Tuning a nanobody against glucosamine 6-phosphate N-acetyltransferase

The target is glucosamine 6-phosphate N-acetyltransferase, a vertebrate enzyme that helps make the sugar donor UDP-N-acetylglucosamine. The site combines a strand edge with a neighbouring helical surface. Every structure and binding change here comes from a computational model, and none has been observed experimentally.

Target sequence: MAYKEATKFDHMKKTGDYYITVVEDTYLGQIVATGTLIIEHKFIHACSKRGRIEEVVVSDECRGKQLGKLLVSALTLLSKKLDCYKITLECKPQNVAFYEKFGYSSSEETYMQKRFWD

Starting nanobody: QVQLQESGGGLVQPGGSLRLSCSASGSNKEFLLRGWYRQALGKQRELVANIFPHNIMEYIDSVKGRFTISRDNAKNMVYLQMNSLKPEDTAVYFCNALLSLPGGTLLLRLYWGQGTQVTVSS

This is the structural model for those sequences.
């Protein structure tokens, strides 16, 4: 982990609004997936909080094991345990049916981005 | 130390059935996920079925309608009922379990069994 990333990781941990979750495969003895649950504090809904899943990465050698879906399921349960009023994620269209089994529904909102670094 | 042990593999004719079992020992009884994976000769280990909390189940398309995953939490067991077996189901079958460790920052550990051979041939 480069120095810049290590310093950022420590900052995120200290704020308590970032839950960086890793999956260790005990047979391989290595980290095979990671993802982050971000807690967003809101004034609406009685000043409650919303979860957002970001930065889900699965190692190439675990392709076909669907560890991403497993990790998202774990972060969904964590968000509920942390008393979030909802949780959000972005997914490819082919995964929508899977997340609907966990009570997710599609939004009418469109994801928009403006890149500053090409 | 968590240990997983598969059983129930063997040789079966096409169209036949097998029931795989996976016992878990050495830990508390609540895993976030139990699942079955398989690895055919010369191929990568692939998902077969997962069972998530609240009995939400996922199967790969090639086994839907033929395989059923189930669990018995009191016995710390997970099962894979395999019906209408085909030669392409031949593989070593591995169970796994995902455990959330206590202590705050979320480290999830994925444990694997040693595998049980399933062979489907005439």
């Amino acid at each position: 982990m480069a120095y810049k990333e290590a310093t950022k990781f420590d900052h995120m941990k200290k704020t308590g609004d970032y839950y960086i979750t890793v999956v260790e495969d005990t047979y391989l003895g290595q980290i095979v997936a990671t993802g982050t649950l971000i807690i967003e504090h809101k004034f609406i809904h009685a000043c409650s909080k919303r979860g957002r899943i970001e930065e889900v990465v699965v190692s190439d050698e675990c392709r076909g094991k669907q560890l991403g879906k497993l990790l998202v399921s774990a972060l969904t349960l964590l968000s509920k345990k942390l008393d979030c009023y909802k949780i959000t994620l972005e997914c490819k269209p082919q995964n929508v049916a899977f997340y609907e089994k966990f009570g997710y529904s599609s939004s009418e909102e469109t994801y928009m981005q403006k890149r500053f670094w090409d | 130390q968590v240990q997983l042990q598969e059983s129930g593999g063997g040789l079966v004719q096409p169209g036949g059935s097998l029931r795989l079992s996976c016992s878990a020992s050495g830990s508390n009884k609540e895993f976030l996920l139990r699942g079955w994976y398989r690895q055919a000769l010369g191929k990568q280990r692939e998902l077969v079925a997962n069972i998530f909390p609240h009995n939400i189940m996922e199967y790969i398309d090639s086994v839907k309608g033929r395989f059923t995953i189930s669990r018995d939490n009191a016995k710390n067991m997970v099962y894979l009922q395999m019906n209408s077996l085909k030669p392409e189901d031949t593989a070593v079958y591995f169970c796994n379990a995902l455990l959330s460790l206590p202590g705050g920052t979320l480290l999830l550990r994925l444990y694997w069994g040693q595998g049980t051979q399933v062979t489907v041939s005439s």

Residues are numbered sequentially along each chain, without an antibody numbering scheme. At the start, the nanobody's CDR3 pairs its backbone with the target's Val22, Glu24 and Thr26, while CDR2 lies against the helices around the target's Leu70 and Phe102. Each variant is compared with the baseline, the best design so far.

What happens with L33G in CDR1, F52L in CDR2 and Y111F in CDR3?

Prediction: The combination is neutral, so the baseline stays. Gly33 gives up contact with the target's Leu70. Leu52 keeps the old phenylalanine's hydrophobic partners, the target's Leu70, Phe98 and Phe102, while its Ser73 contact passes to the binder's Pro53. Phe111 still rests on the target's Thr26, suggesting the hydroxyl is dispensable.

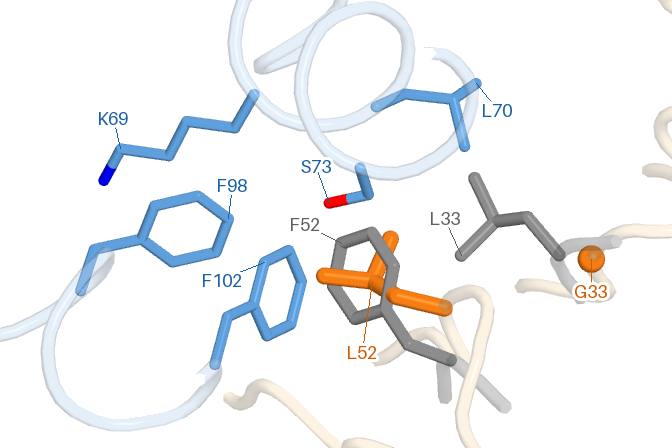
F52L and L33G near target Leu70, Phe98 and Phe102, with old side chains gray, new ones orange and target residues blue. Each close-up shows one of several predicted models, with close polar atoms joined by dashes; the discussion ignores those that don't recur across predictions.

How do R109H and L110Q fare in CDR3?

Prediction: They are deleterious, and the model cannot place the variant reliably. In the baseline, Arg109 forms a salt bridge with the target's Glu24, and Leu110 makes backbone hydrogen bonds to Glu24 and Thr26. Shorter, mostly uncharged histidine would be a poor substitute in that bridge, though either swap could be responsible.

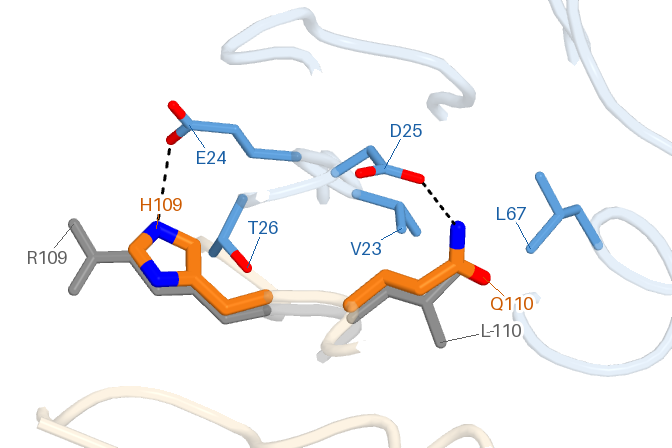
L110Q and R109H beside target Glu24, Asp25 and Thr26.

What about L98Y with L107A, also in CDR3?

Prediction: The effect is deleterious. Leu98 meets the target's Leu70, and the larger tyrosine reaches Val23 and Leu67 too. However, Ala107 only grazes the target's Val22, where leucine sat snugly, and the binder's Phe52 loses Leu70. The new ring may displace useful packing.

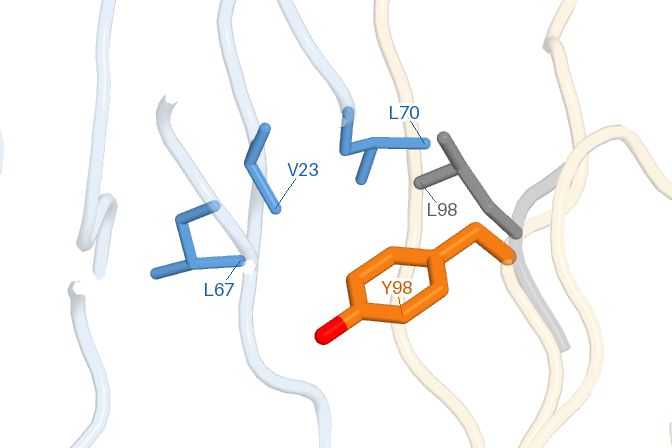
L98Y near target Val23, Leu67 and Leu70.

Does P53M in CDR2, paired with L107V, change anything?

Prediction: The result is neutral. Val107 preserves leucine's contact with the target's Val22, while Met53 only brushes the target's Leu77, against which proline was seated. A smaller branched hydrophobe seems adequate at 107.

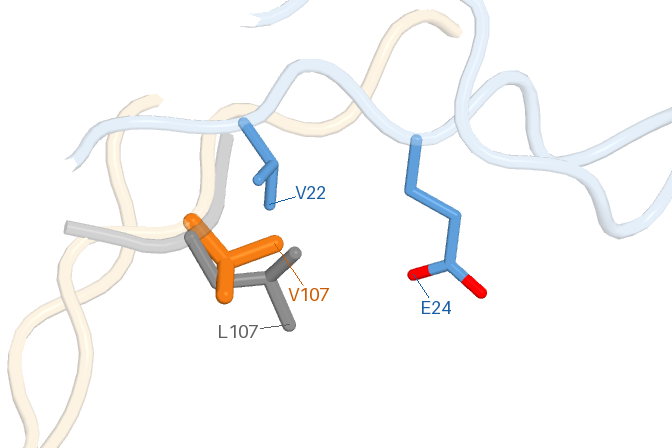
L107V beside target Val22 and Glu24.

What follows from L107R and L108A in CDR3?

Prediction: This pair is deleterious. Ala108 keeps the backbone bonds to the target's Val22 and Glu24 but loses leucine's side-chain contacts with Thr21 and Val23. Arg107 largely lets go of Val22. Strand pairing apparently needs hydrophobic packing alongside it.

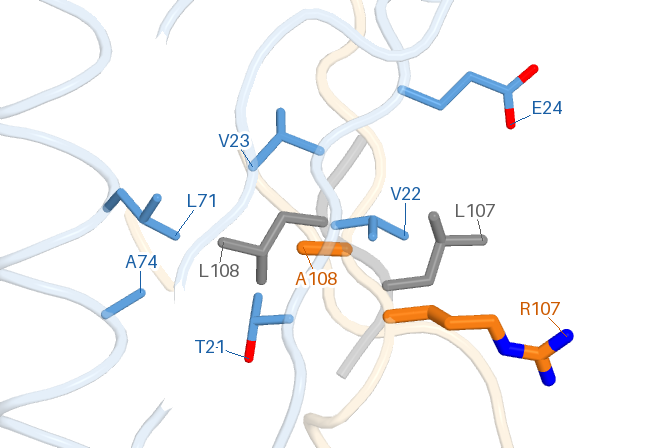
L108A and L107R along target Thr21, Val22, Val23 and Glu24.

Where do E58D in CDR2 and R109D and Y111L in CDR3 lead?

Prediction: Together they are deleterious. Shortening residue 58 moves its salt bridge from the target's Lys69 to Lys101, and Leu111 retains the Thr26 contact. The likeliest culprit is Asp109, which replaces attraction to the target's Glu24 with two negative charges side by side.

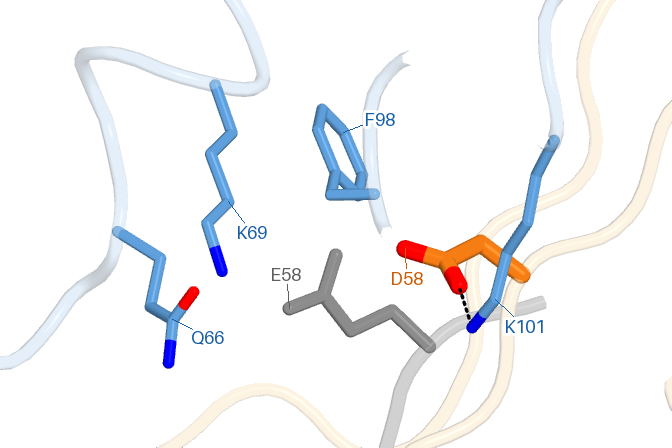
E58D among target Lys69, Phe98 and Lys101.

How does the nanobody take L33Y and P53D?

Prediction: A neutral result. Tyr33 lies against the target's Leu70 as leucine did, adding no partner. Asp53 abandons proline's contact with the target's Leu77 and just skims Ser73. Both positions appear forgiving.

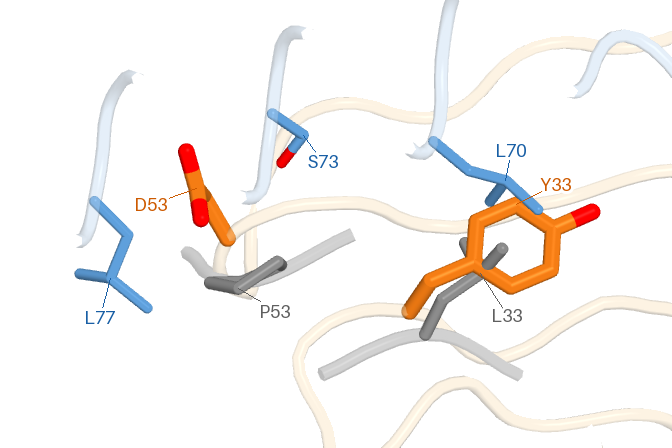
L33Y and P53D near target Leu70, Ser73 and Leu77.

What do M57Q in CDR2 and T105V in CDR3 do?

Prediction: They are neutral. Met57 hardly reaches the target's Lys101, whereas Gln57 gains a backbone hydrogen bond to it, with no evident payoff. At 105, neither threonine nor the similarly sized valine keeps hold of the target.

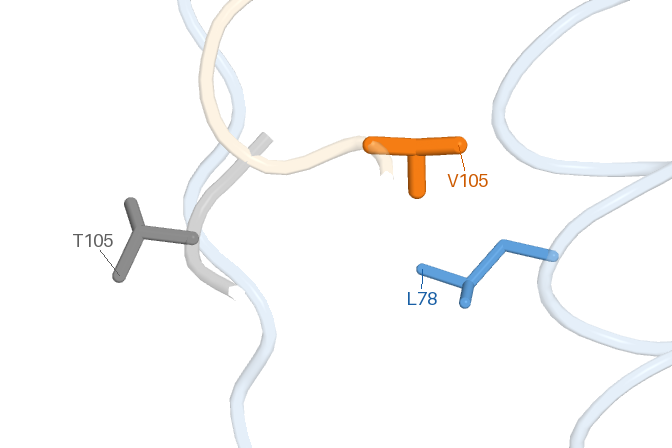
T105V near target Leu78, with the old binder laid onto the new pose.

What if L32I in CDR1 joins E58K and L108N?

Prediction: The trio is strongly deleterious, and its binding position is uncertain. Leu32 makes only glancing contacts with the target's Ala74 and Leu77, so the other swaps look more suspect. Lys58 would put a positive charge where glutamate pairs with the target's Lys69, and Asn108 a polar amide where leucine covers Val23.

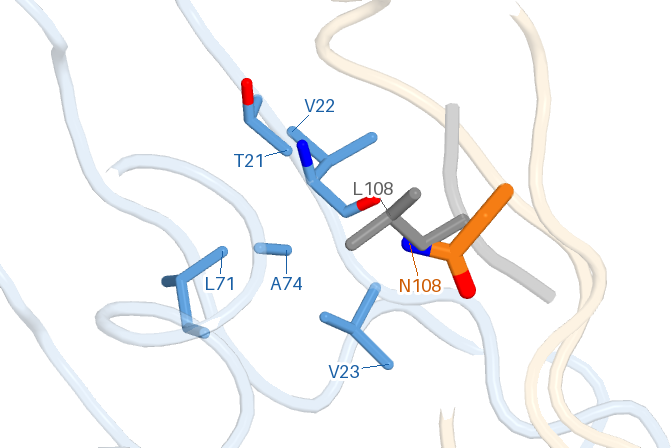
L108N near target Thr21 and Val23, with the variant laid onto the earlier design's pose.

And L32I with Y111D?

Prediction: These swaps are deleterious. Ile32 settles more firmly against the target's Ala74, and Asp111 exchanges ring packing for a hydrogen bond to Thr26. Meanwhile the binder's Arg109 loses its bridge to the target's Glu24, perhaps because the nearby acid competes for it.

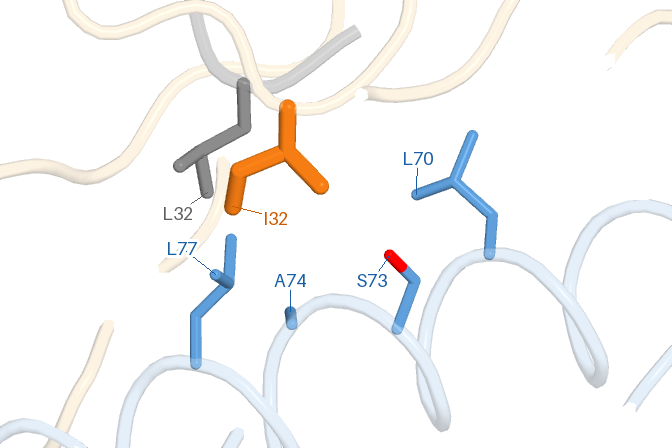
L32I near target Ala74 and Leu77.

What comes of trimming side chains with L33A and L98G?

Prediction: The change is neutral. Both leucines contact the target's Leu70, which Ala33 scarcely reaches and Gly98 leaves altogether. The binder's Leu108 picks up the target's Leu71, possibly compensating. Neither trimmed side chain seems essential.

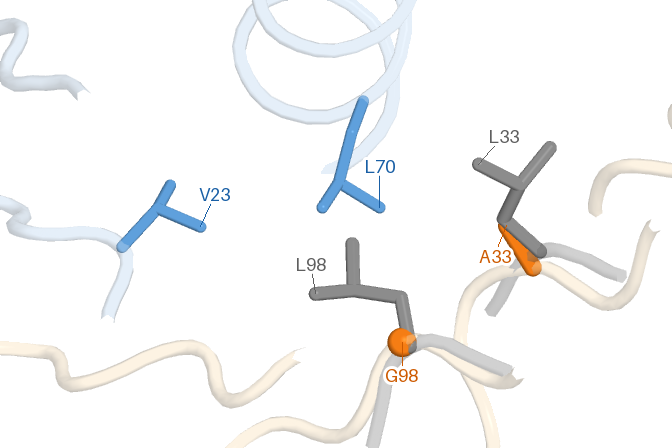
L98G and L33A near target Val23 and Leu70.

How about M57T in CDR2 with G103P and T105Y in CDR3?

Prediction: The set is beneficial, and all three swaps enter the baseline. Where Thr105 had no lasting contact, tyrosine lies against the target's Leu77, Leu78 and Lys81 and makes a backbone hydrogen bond to Thr21. A large ring suits those leucines and lysine's hydrocarbon stem, making it the probable contributor, though it is not tested alone. Thr57 gains the Lys101 bond also seen with glutamine, and residue 103 stays off the target.

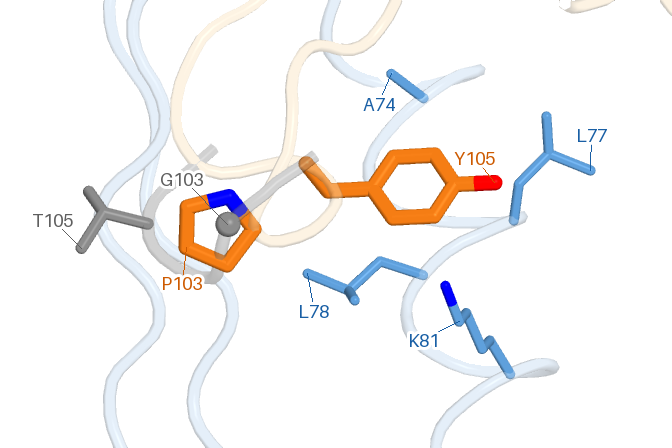
T105Y and G103P near target Leu77, Leu78 and Lys81, with the old binder laid onto the new pose.

What is the effect of L108R and L110I?

Prediction: It is severely deleterious, with no trustworthy bound structure. Both leucines belong to the CDR3 stretch paired with the target's strand. Arginine would bring charge against the target's hydrophobic Val23, and isoleucine's branching could crowd the backbone bonds to Glu24 and Thr26.

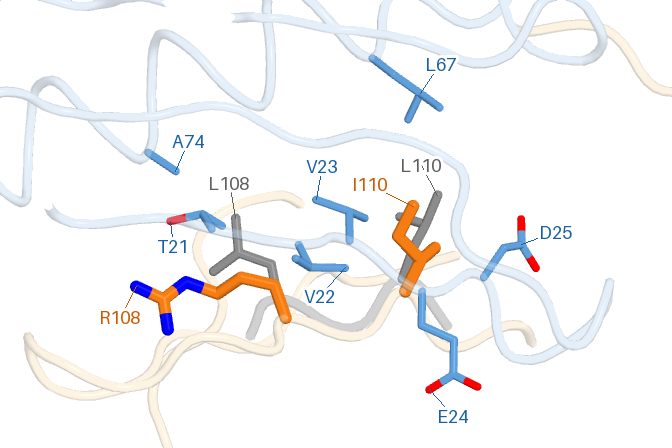
L108R and L110I along target Val23, Glu24 and Asp25.

How do E58Y, L110Y and Y111H work out?

Prediction: They are heavily deleterious, and again the placement is unresolved. Tyr58 cannot reproduce glutamate's salt bridge with the target's Lys69. Tyr110 adds bulk at the strand pairing, and His111 changes the ring against the target's Thr26. The blame cannot be divided.

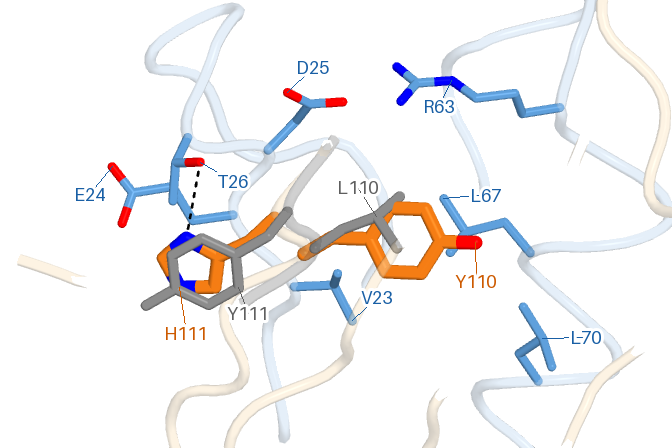
L110Y and Y111H near target Glu24, Asp25 and Thr26.

What happens when CDR3 receives L106P and L107E?

Prediction: A large deleterious effect. Pro106 retains leucine's backbone bond to the target's Val22, but Glu107, though closer against Val22 than the baseline's leucine, brings negative charge near Glu24. The binder's Phe52 also loses the target's Phe102, and Tyr105 loses Leu77. Repulsion or proline's rigidity may be shifting the fit.

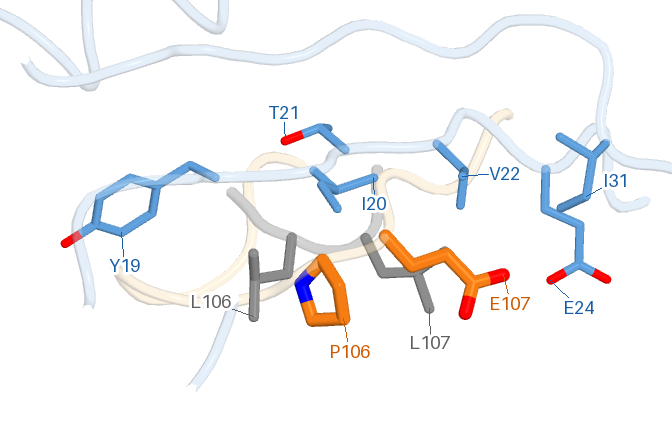
L106P and L107E beside target Val22 and Glu24.

What about E58D, now with G104L in CDR3?

Prediction: This pairing is beneficial, and both swaps join the baseline. Glu58 bridges only to the target's Lys69, whereas Asp58 engages both Lys69 and Lys101 while staying against Phe98. Leu104 adds light contacts with the target's Tyr19, Leu78 and Leu82, where glycine had none. Either may help, and the earlier loss involving E58D may well reflect its companions.

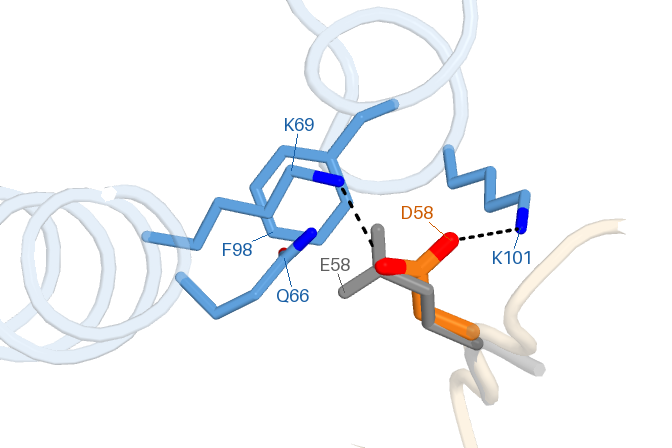
E58D near target Lys69, Phe98 and Lys101.

Do L33A and L108I make a difference?

Prediction: They are neutral and are not kept. Ile108 reproduces leucine's contacts with the target's Thr21 and Val23 and its backbone bonds, as a hydrophobe of equal size might. Ala33 again mostly releases the target's Leu70.

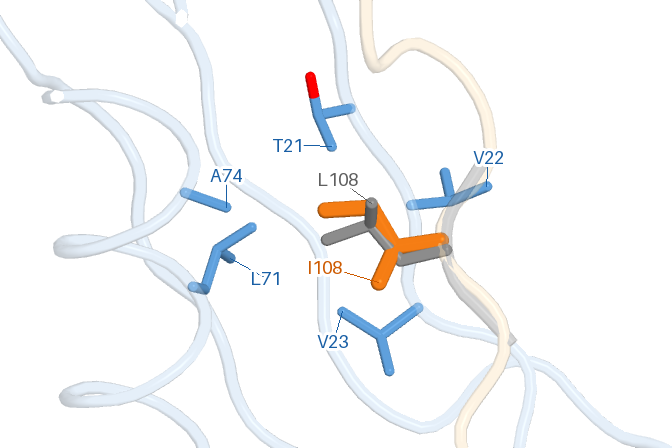
L108I beside target Thr21, Val22 and Val23.

And if L108I comes with S100A in CDR3?

Prediction: The outcome is sharply deleterious. Ile108 keeps its contacts, and neither serine nor alanine at 100 holds the target. Yet the binder's Asp58 loses the target's Phe98 and Lys101, and Tyr105 loses its Thr21 bond. Since L108I was just tolerated, suspicion falls on S100A. The serine may support the loop's shape, but the contacts reveal no mechanism.

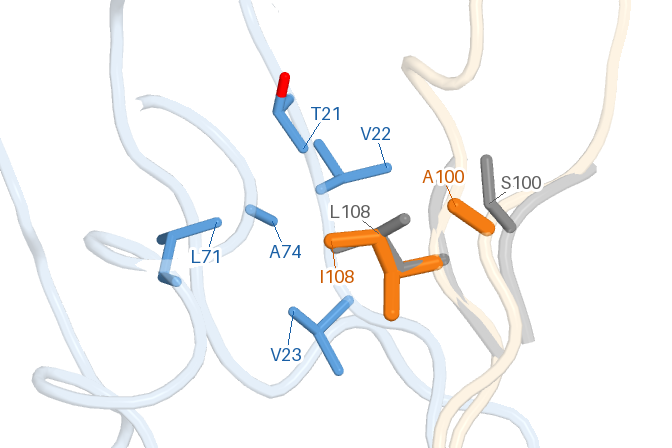
L108I and S100A, with target Thr21, Val22 and Val23.

What results from F52T, L104I and Y105D?

Prediction: The variant is strongly deleterious. Thr52 loses phenylalanine's whole patch, the target's Leu70, Ser73, Phe98 and Phe102. Asp105 forms a salt bridge with the target's Lys81 and keeps Leu78, but gives up Leu77 and Thr21. Ile104 rests on the target's Tyr19. The new charge pair seemingly cannot replace the packing of two rings.

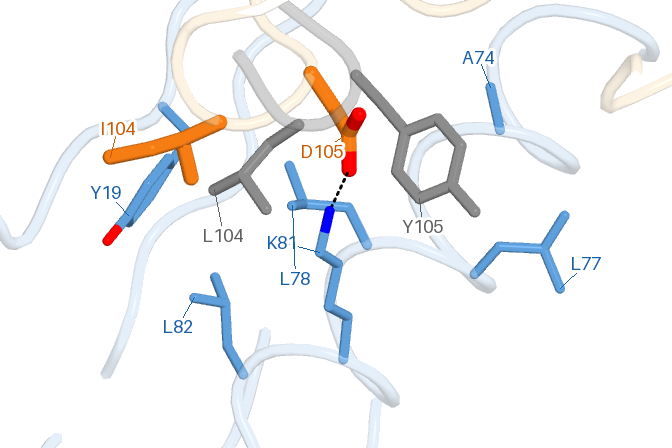
Y105D and L104I near target Tyr19, Leu77, Leu78 and Lys81.

The best design overall carries M57T, E58D, G103P, G104L and T105Y. It is predicted to bind far better than the start, with moderate confidence in the modelled interface.

Final nanobody: QVQLQESGGGLVQPGGSLRLSCSASGSNKEFLLRGWYRQALGKQRELVANIFPHNITDYIDSVKGRFTISRDNAKNMVYLQMNSLKPEDTAVYFCNALLSLPPLYLLLRLYWGQGTQVTVSS

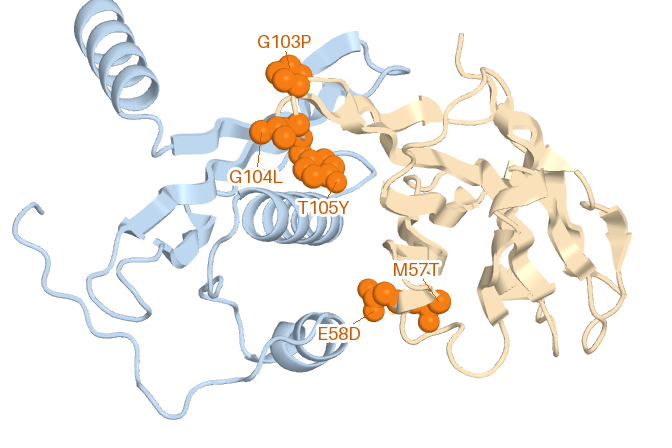
The final complex, with the target pale blue, the binder pale orange and changed side chains as orange spheres.

What does this target want from a binder? Along its strand, the predictions favor backbone pairing through binder positions 106, 108 and 110, with leucine or isoleucine at 108 covering the target's Thr21 and Val23. They favor a modest hydrophobe at 107, arginine at 109 opposite the target's Glu24, and an aromatic at 111. Leucine at 110 and serine at 100 are safest left alone.

On the helices, the predictions favor phenylalanine or leucine at binder position 52, an acid at 58 between the target's Lys69 and Lys101, and tyrosine at 105 over the target's Leu77, Leu78 and Lys81, perhaps helped by leucine at 104. Binder positions 33 and 53 look permissive. The features to avoid, judging from swaps made in combination, are acids at 107, 109 or 111, small or polar side chains at 108, loss of the acid at 58, and small polar replacements for the rings at 52 and 105.